The surface this binder covers is mostly beta strand, a stretch of aromatic and aliphatic side chains mixed with serines, asparagines and glutamates and edged by loops. It belongs to a YD repeat-containing protein from Chryseobacterium, and the binder is a 65-residue miniprotein. All structures and binding effects here are computed rather than measured, and would need confirming in the lab.

The target, possibly one domain of the full protein: MKKTAALLLGLAGILSSAQTSSFVFNNYNTYDAVGRLMTCSPTPGLIKYMYASPNGNFGSYTMPAGISSSYASFGTTGLAPFPMNMMQWNVTDPSNTNNNASYPYNHNFITSTMSAINEWASFHFTLRDSSGNAIDSYLVGDPAITINAGVTANAYQIGANSGIESEWFTITTSNGKVTYFNIYP

The starting binder: SEEREIIREMMRLLHEKLSEERLEEFAEALMQAGSVEETRSVQLEYARKYLPKGDTEPFFTFFER

Predicted starting complex, target first:
């Protein structure tokens, strides 16, 4: 327990190129957020990216109303009751399409190769009410990272119809990096 | 909004001022939180126990008073 957490957090202050930030999301609102959760490289010219695909689907990732959850790395499942059994990653590599595949979260390609070059980057989502109606659409993430995948994300975005705020920020400490994604009440 | 600003400042201070050991404990506790209410409880617990009292009054005023 202590050693695993210390290893993940303690690598941020050293030249550890293998360290991907932990990802924490909080949906403080009453609407579900349904969309595409993307990682990409913060390094210009590395153009591999991937989307979270819970339960093996090439599709949407849902952050339910009122739920918090987290991932310590790309190679872990979420700890809260939110796509409980597994994440797969849909990888796209424009420079080598042989790498285009869906990988289990614990596959070495995810835990070694992608974890060395990618970061949590953005969530492109729609807020939906209980009837499934679209309330607002967002592309929230770190624009300094997403630009490398050709995506223009907003670190902070207000929904045009609802006024609901969403935000993406990363906090770097001597012990590691944590990326937070929030949908506010 | 005020809630966004309070949450952002609380998280910034927690990451800045907690010792390495306490930050590891905090991160593990957040990973066990499955709802925004549990997340808030963890954040406020760590703020109350470990942050300077002059920094934390706005958080408790907003969420608990």
């Amino acid at each position: 327990m202590k050693k695993t957490a210390a290893l993940l957090l303690g690598l941020a202050g050293i030249l550890s190129s293998a360290q991907t930030s932990s990802f924490v999301f909080n949906n403080y609102n009453t609407y579900d957020a349904v969309g595409r959760l993307m990682t990409c490289s913060p390094t210009p010219g590395l153009i591999k990216y991937m989307y979270a695909s819970p339960n093996g689907n090439f599709g949407s990732y849902t952050m339910p109303a009122g739920i918090s959850s987290s991932y310590a790395s790309f190679g872990t499942t979420g700890l809260a009751p939110f796509p409980m059994n597994m994440m797969q990653w849909n990888v796209t590599d424009p420079s080598n399409t042989n790498n285009n595949a869906s990988y289990p979260y614990n596959h070495n390609f995810i835990t070694s190769t992608m974890s060395a070059i990618n970061e949590w980057a953005s969530f492109h989502f729609t807020l939906r009410d209980s009837s499934g109606n679209a309330i607002d659409s967002y592309l929230v993430g770190d624009p300094a990272i997403t630009i490398n995948a050709g995506v223009t994300a907003n670190a902070y975005q207000i929904g045009a119809n609802s006024g609901i705020e969403s935000e993406w920020f990363t906090i770097t400490t001597s012990n590691g990096k944590v990326t937070y994604f929030n949908i506010y009440p | 909004s005020e809630e966004r600003e309070i949450i952002r400042e609380m998280m910034r201070l927690l990451h800045e001022k907690l010792s390495e050991e306490r930050l590891e404990e905090f991160a593990e506790a957040l990973m066990q939180a499955g709802s925004v209410e549990e997340t808030r409880s963890v954040q406020l617990e760590y703020a109350r126990k470990y942050l300077p009292k002059g920094d934390t009054e706005p958080f408790f005023t907003f969420f608990e008073r």

At the outset, the binder's first helix runs from the target's Y28, Y184 and P185, past E165 and E167, to Y180. Its second helix reaches target A72 and L79, while the following loop and the start of the third helix meet target N26 to Y28, G66 and S68. Each design makes a swap or two in the baseline, the best binder up to that point. Swaps always refer to binder residues.

I'd call E3D+V36T a predicted loser for binding the target. Aspartate at position 3 touches target P185 just as glutamate did. V36, though, sat against target N26, N27, Y28 and G66, and T36 keeps only a hydrogen bond to the S68 backbone. The whole binder shifts, and its G34 and S35 lose their bonds to target S68. With both swaps made together, neither can take the blame alone.

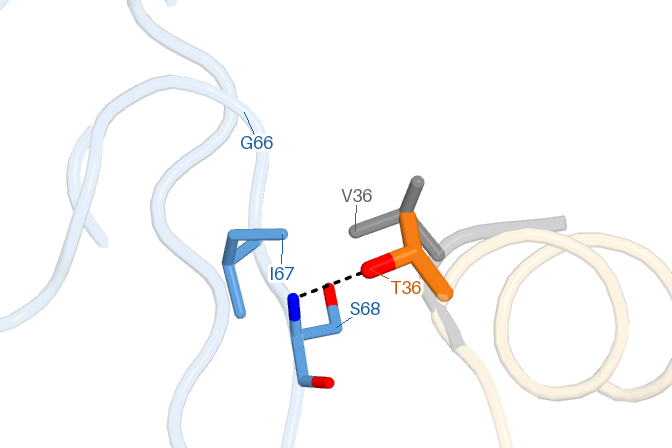
V36T near target G66, I67 and S68, with the old binder laid onto the new pose, the old side chain gray, the new one orange and target residues blue. Each close-up shows one of several predicted models, with close polar atoms joined by dashes; a bond that most other predictions lack is treated as absent in the text.

In this binder, S35Y+T39Y is predicted to reduce binding sharply. S35 hydrogen bonded to target S68 through its backbone, and T39 bonded to both N26 and S68. The model cannot place the variant reliably, so there are no new contacts to read. Tyrosine rings may simply be too bulky where small polar residues approached the target closely.

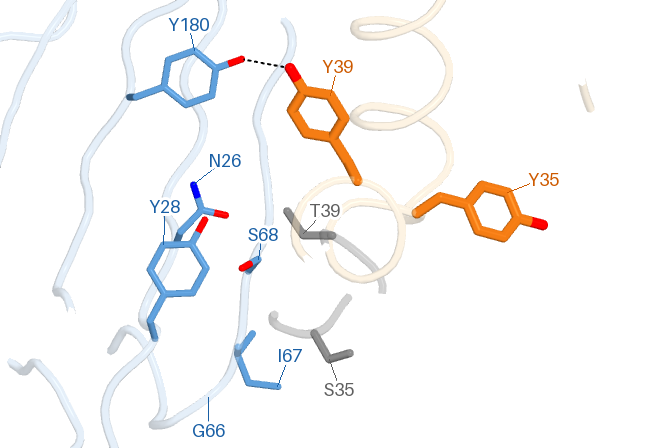
S35Y+T39Y with target N26, Y28, G66, I67, S68 and Y180.

Carrying E24H+V36T, the modelled complex appears about as stable as the baseline. E24 hardly met the target, and histidine finds no lasting contact. This time T36 keeps all of valine's contacts, including the backbone bond to target G66. Threonine has nearly the same branched shape as valine, so it seems able to fill this spot, and V36T need not dislodge the binder.

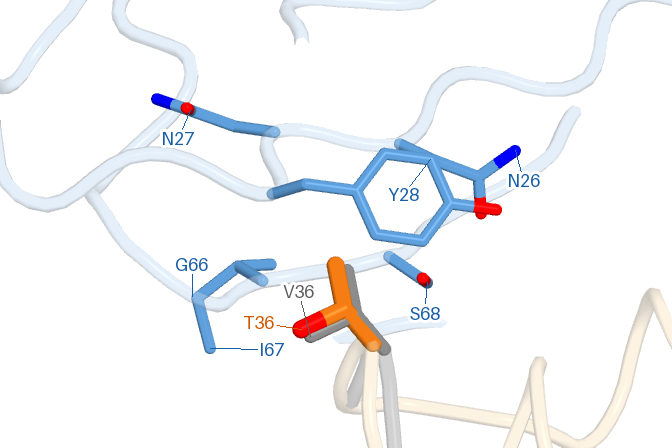
V36T among target N26, N27, Y28, G66, I67 and S68.

According to the structural model, L30R+M31S greatly decreases binding. L30 only grazed target Y180, while M31 lay against A72 and L79. No dependable arrangement emerges for the variant. Replacing neighboring greasy side chains with a charged one and a small polar one could cost hydrophobic contact or unsettle the second helix.

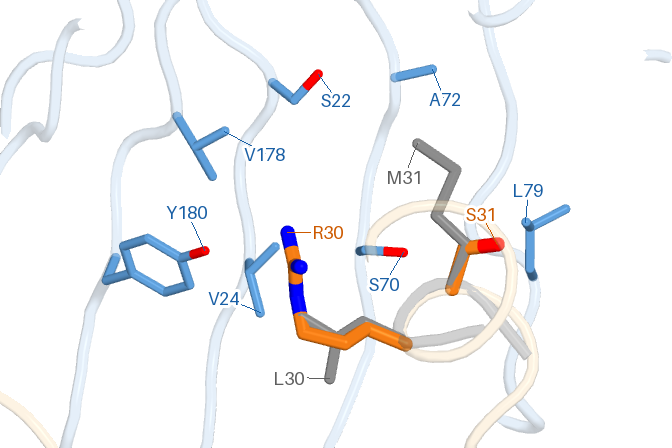
L30R+M31S laid onto the earlier design's pose, near target S70, A72, L79, V178 and Y180.

The interaction made by the E3F variant gains a great deal of predicted strength over the baseline. Glutamate reached only target P185, but phenylalanine rests against Y28 and Y184 as well. A ring suits this corner of tyrosines and proline, probably because it covers flat, nonpolar surface that a carboxylate leaves exposed. Elsewhere, the backbone of binder E20 picks up a hydrogen bond to target N175, and binder R4 gives up its salt bridge to E165. E3F joins the baseline.

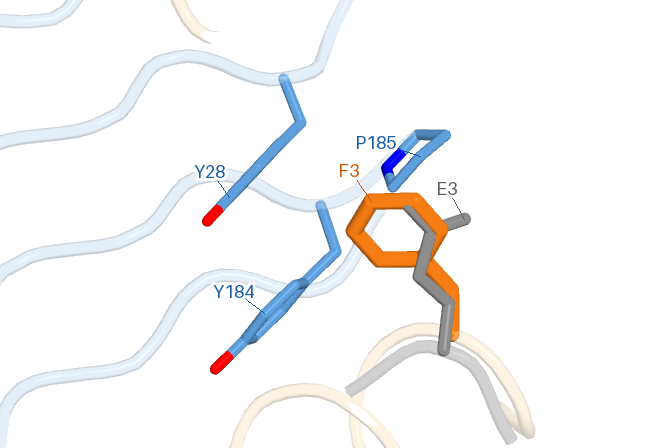
E3F beside target Y28, Y184 and P185.

The R4Y+A33T variant is expected to leave this binder much less able to bind. Tyrosine still lies against target Y156, E167 and Y184 and adds E165, but it cannot reproduce arginine's salt bridge to E167. T33, like the alanine before it, only skims the target around S68 and A80. The binder's H15 also loses touch with target T173, and its E20 with N175. The missing charge is a plausible cause, though either swap could contribute.

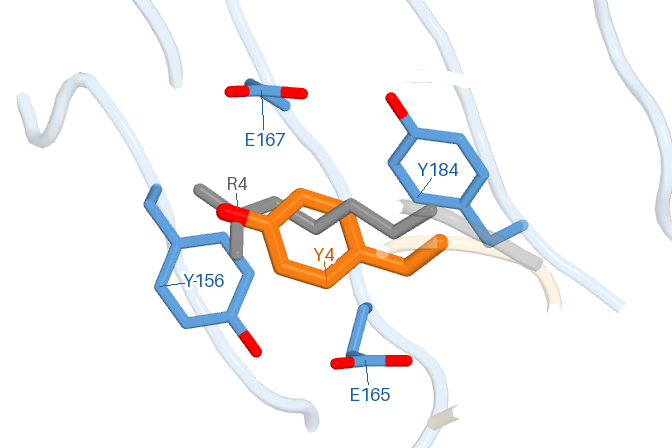
R4Y with target Y156, E165, E167 and Y184.

I'd call F3E+L30M a heavy loser for predicted binding. Restoring glutamate at position 3 gives up target Y28 and Y184, leaving only P185. M30 makes only glancing contact, much as leucine did. Binder E24 gains a hydrogen bond to target N175 while E20 loses its own. Since E3F helped so much by itself, its reversal is the likely culprit.

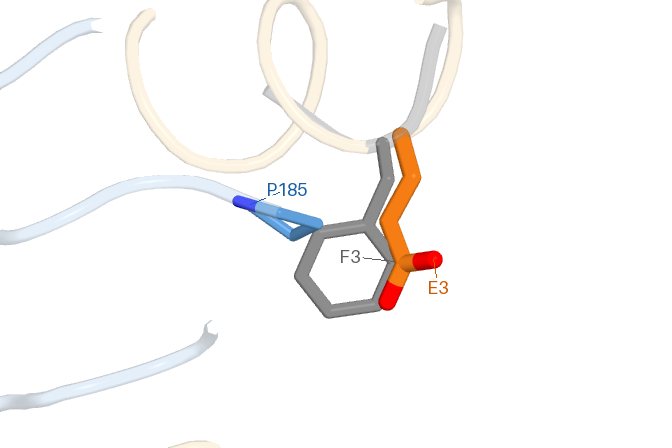
F3E near target P185, with the old binder laid onto the new pose.

In this binder, M31V+V36A is computed to weaken binding severely. In the current baseline, M31 touches target S70, A72 and L79 and hydrogen bonds to S70 through its backbone, whereas the shorter valine reaches only L79. A36 keeps its backbone bonds to G66 and S68 but no longer meets N26 or N27. Both swaps shrink a nonpolar side chain, and the lost surface contact probably explains the drop.

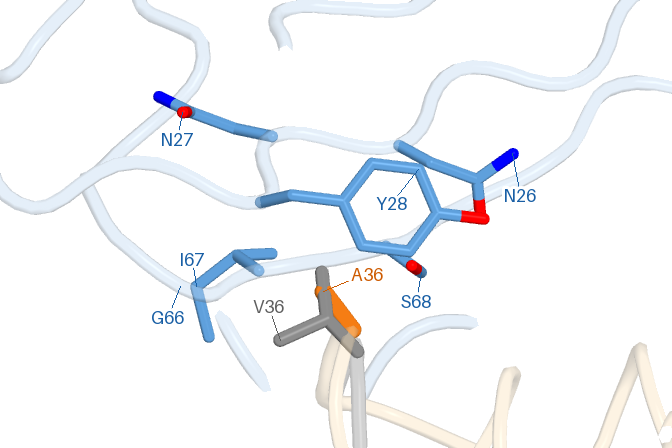
V36A among target N26, N27, Y28, G66, I67 and S68.

Carrying F3I, the modelled complex appears far less stable than the baseline. Isoleucine is hydrophobic too, yet it touches only target P185 and misses both tyrosines. Further along, binder H15 and L23 come away from target T173, and E20 from N175. Greasiness alone does not seem to be enough at position 3, which apparently needs the reach and flat face of a ring.

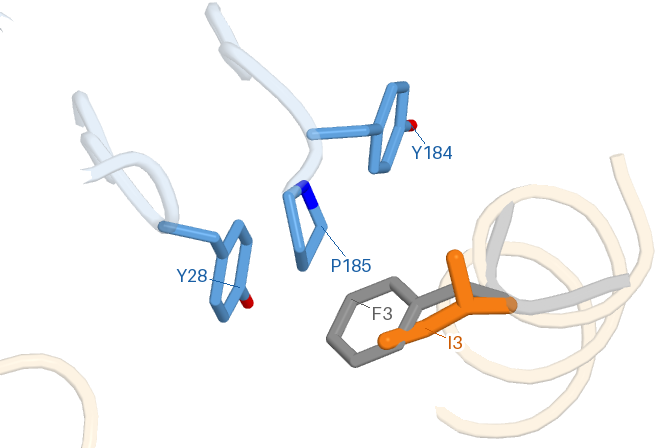
F3I beside target Y28, Y184 and P185.

According to the model, A33T decreases binding. Neither alanine nor threonine does more than brush the target near S68, so the local contacts say little. The losses come elsewhere in the binder: M31 leaves target L79, T39 drops its bond to N26, and E20 its bond to N175. A branched side chain may alter the loop between the second and third helices. A33T could therefore account for part of the R4Y+A33T result.

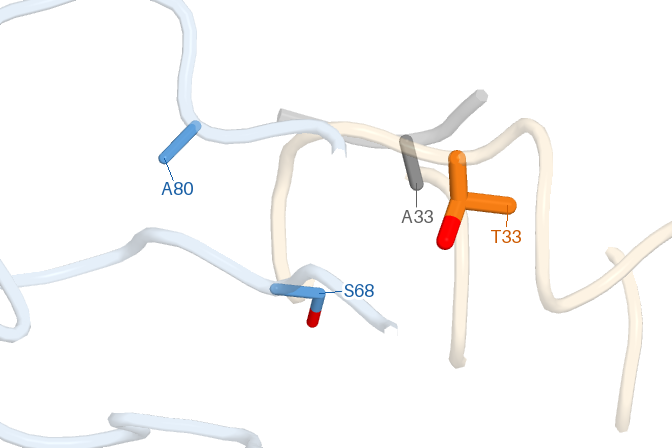
A33T near target S68 and A80.

The interaction made by the R4T variant loses predicted strength against the baseline. Threonine hydrogen bonds to target E165 and still touches Y184, but it gives up Y156 and the salt bridge to E167. Binder H15 loses its hydrogen bond to target Y180, and new contacts from E24 and L30 evidently do not compensate. Taken with the tyrosine variant, this suggests that a long, positive side chain is the better match for this acidic patch.

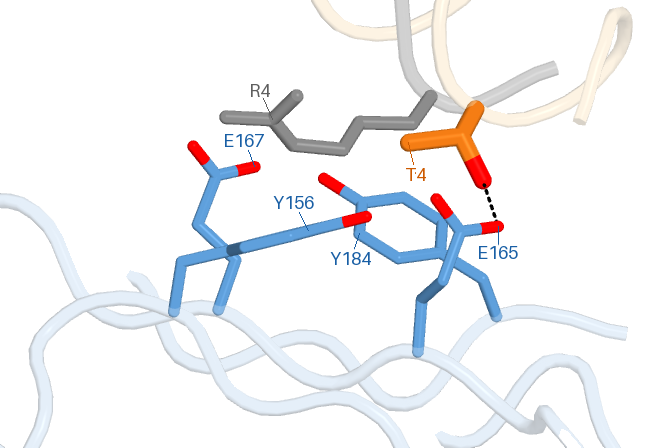
R4T with target Y156, E165, E167 and Y184.

The S35L variant is expected to leave the binder far less able to hold the target. Serine's backbone bonded to target S68, while leucine makes no consistent contact. The binder changes position, with L23 leaving target T173 and M31 leaving S70. As the last residue before the third helix, serine may cap that helix with its hydroxyl, something leucine cannot do.

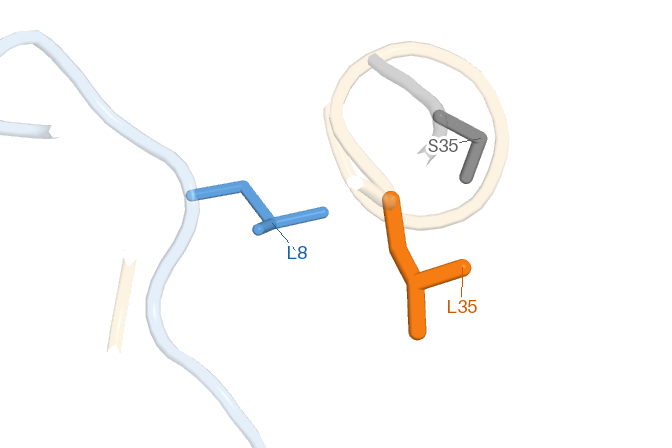
S35L near target L8, with the old binder laid onto the new pose.

I'd call M11L+E20P a predicted winner for binding the target. Methionine touched target Y180, and leucine touches both Y180 and F169, a natural setting for a compact hydrophobic side chain. Proline loses glutamate's hydrogen bond to target S174 but keeps the backbone bond to N175, and it may stiffen the start of the second helix. Binder L23 gains contact with N175, while T39 loses its bond to N26. The credit cannot be split between the swaps, and both go into the baseline.

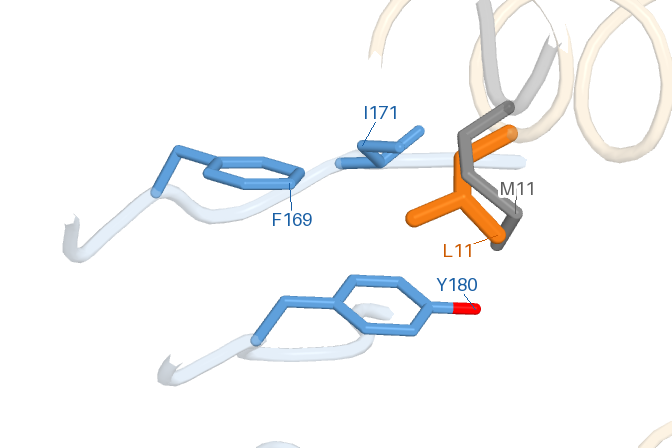
M11L with target F169, I171 and Y180.

In this binder, S35T does not appreciably alter predicted binding. In the updated baseline, S35 only skims target G66, I67 and S68, and threonine does the same. Unlike leucine or tyrosine, it is small and has a hydroxyl close to the backbone, which fits the idea that this position shapes the turn. The baseline keeps serine.

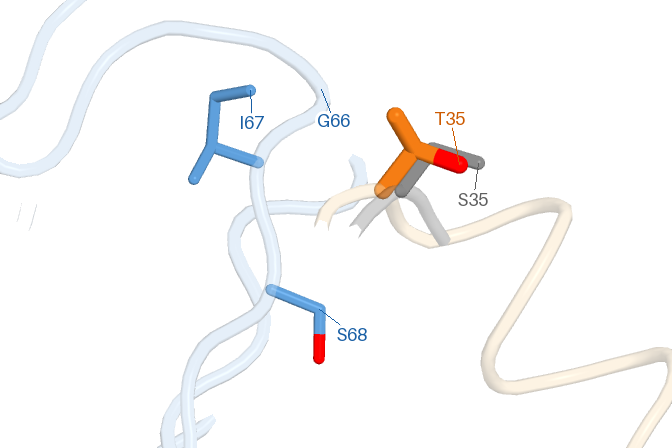
S35T alongside target G66, I67 and S68.

Carrying R22K, the computed complex appears about as stable as the baseline. Neither side chain has a lasting contact with the target, and the swap preserves the positive charge, so there is little to change. Arginine stays.

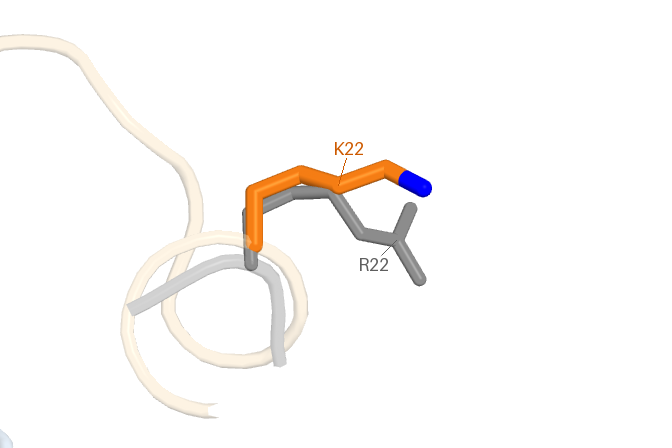
R22K, with no target residue close enough to be drawn.

According to the structural model, F3D decreases binding. Aspartate retains target P185 but loses Y28 and Y184, just as glutamate and isoleucine did. Binder L11 also slips off target F169, although R4 gains contact with E165. The drop is milder than in those earlier designs, which had a different baseline, and the contacts do not explain why.

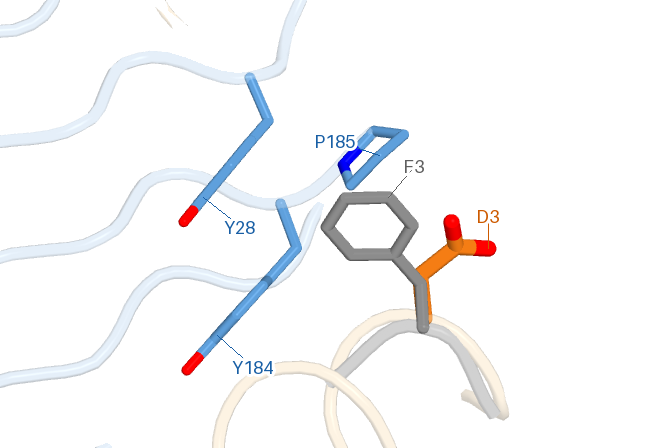
F3D beside target Y28, Y184 and P185.

The interaction made by the V36S variant loses much of its predicted strength. Serine keeps the backbone bond to target G66, but of the residues valine nestled against, it still rests on Y28 alone. Binder M31 also loses target S70. Threonine was tolerated in the E24H+V36T design, so the trouble is probably serine's small size more than its hydroxyl.

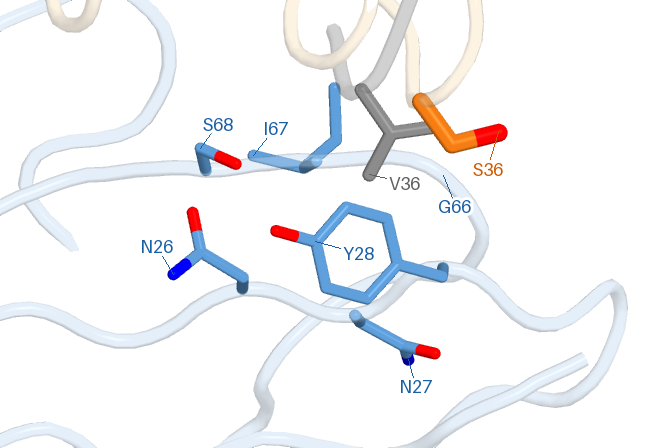
V36S among target N26, N27, Y28, G66, I67 and S68.

The best design overall carries E3F+M11L+E20P. It is predicted to bind far better than the starting binder, and the model is confident about its interface.

Its sequence: SEFREIIREMLRLLHEKLSPERLEEFAEALMQAGSVEETRSVQLEYARKYLPKGDTEPFFTFFER

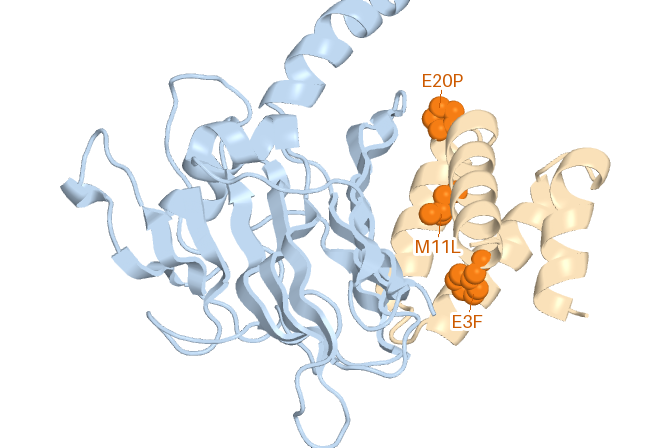
The whole final complex, with the target pale blue, the binder pale orange and the side chains that differ from the start as orange spheres.

The predictions favor a first helix that matches the target's changing chemistry along its length. The clearest preference is for an aromatic ring at binder position 3, against target Y28, Y184 and P185, where acidic residues and isoleucine fall short. Arginine is favored at position 4, pairing with target E167. Binder I7, R8 and H15 continue this face, though they were never varied. Leucine at 11, against target F169 and Y180, and proline at 20, beside N175, are favored as a pair.

On the other side of the interface, the predictions favor a close fit. Binder position 36 wants a branched side chain of valine's size against target N26 to Y28 and G66, with threonine a less dependable substitute. Position 35 prefers serine or threonine, and position 33 prefers alanine to threonine. M31 and T39 are worth keeping, although they were changed only alongside other swaps. The things to avoid are bulk around the loop near target S68, shrinking the side chain at 36, and giving up the ring at 3 or the positive charge at 4.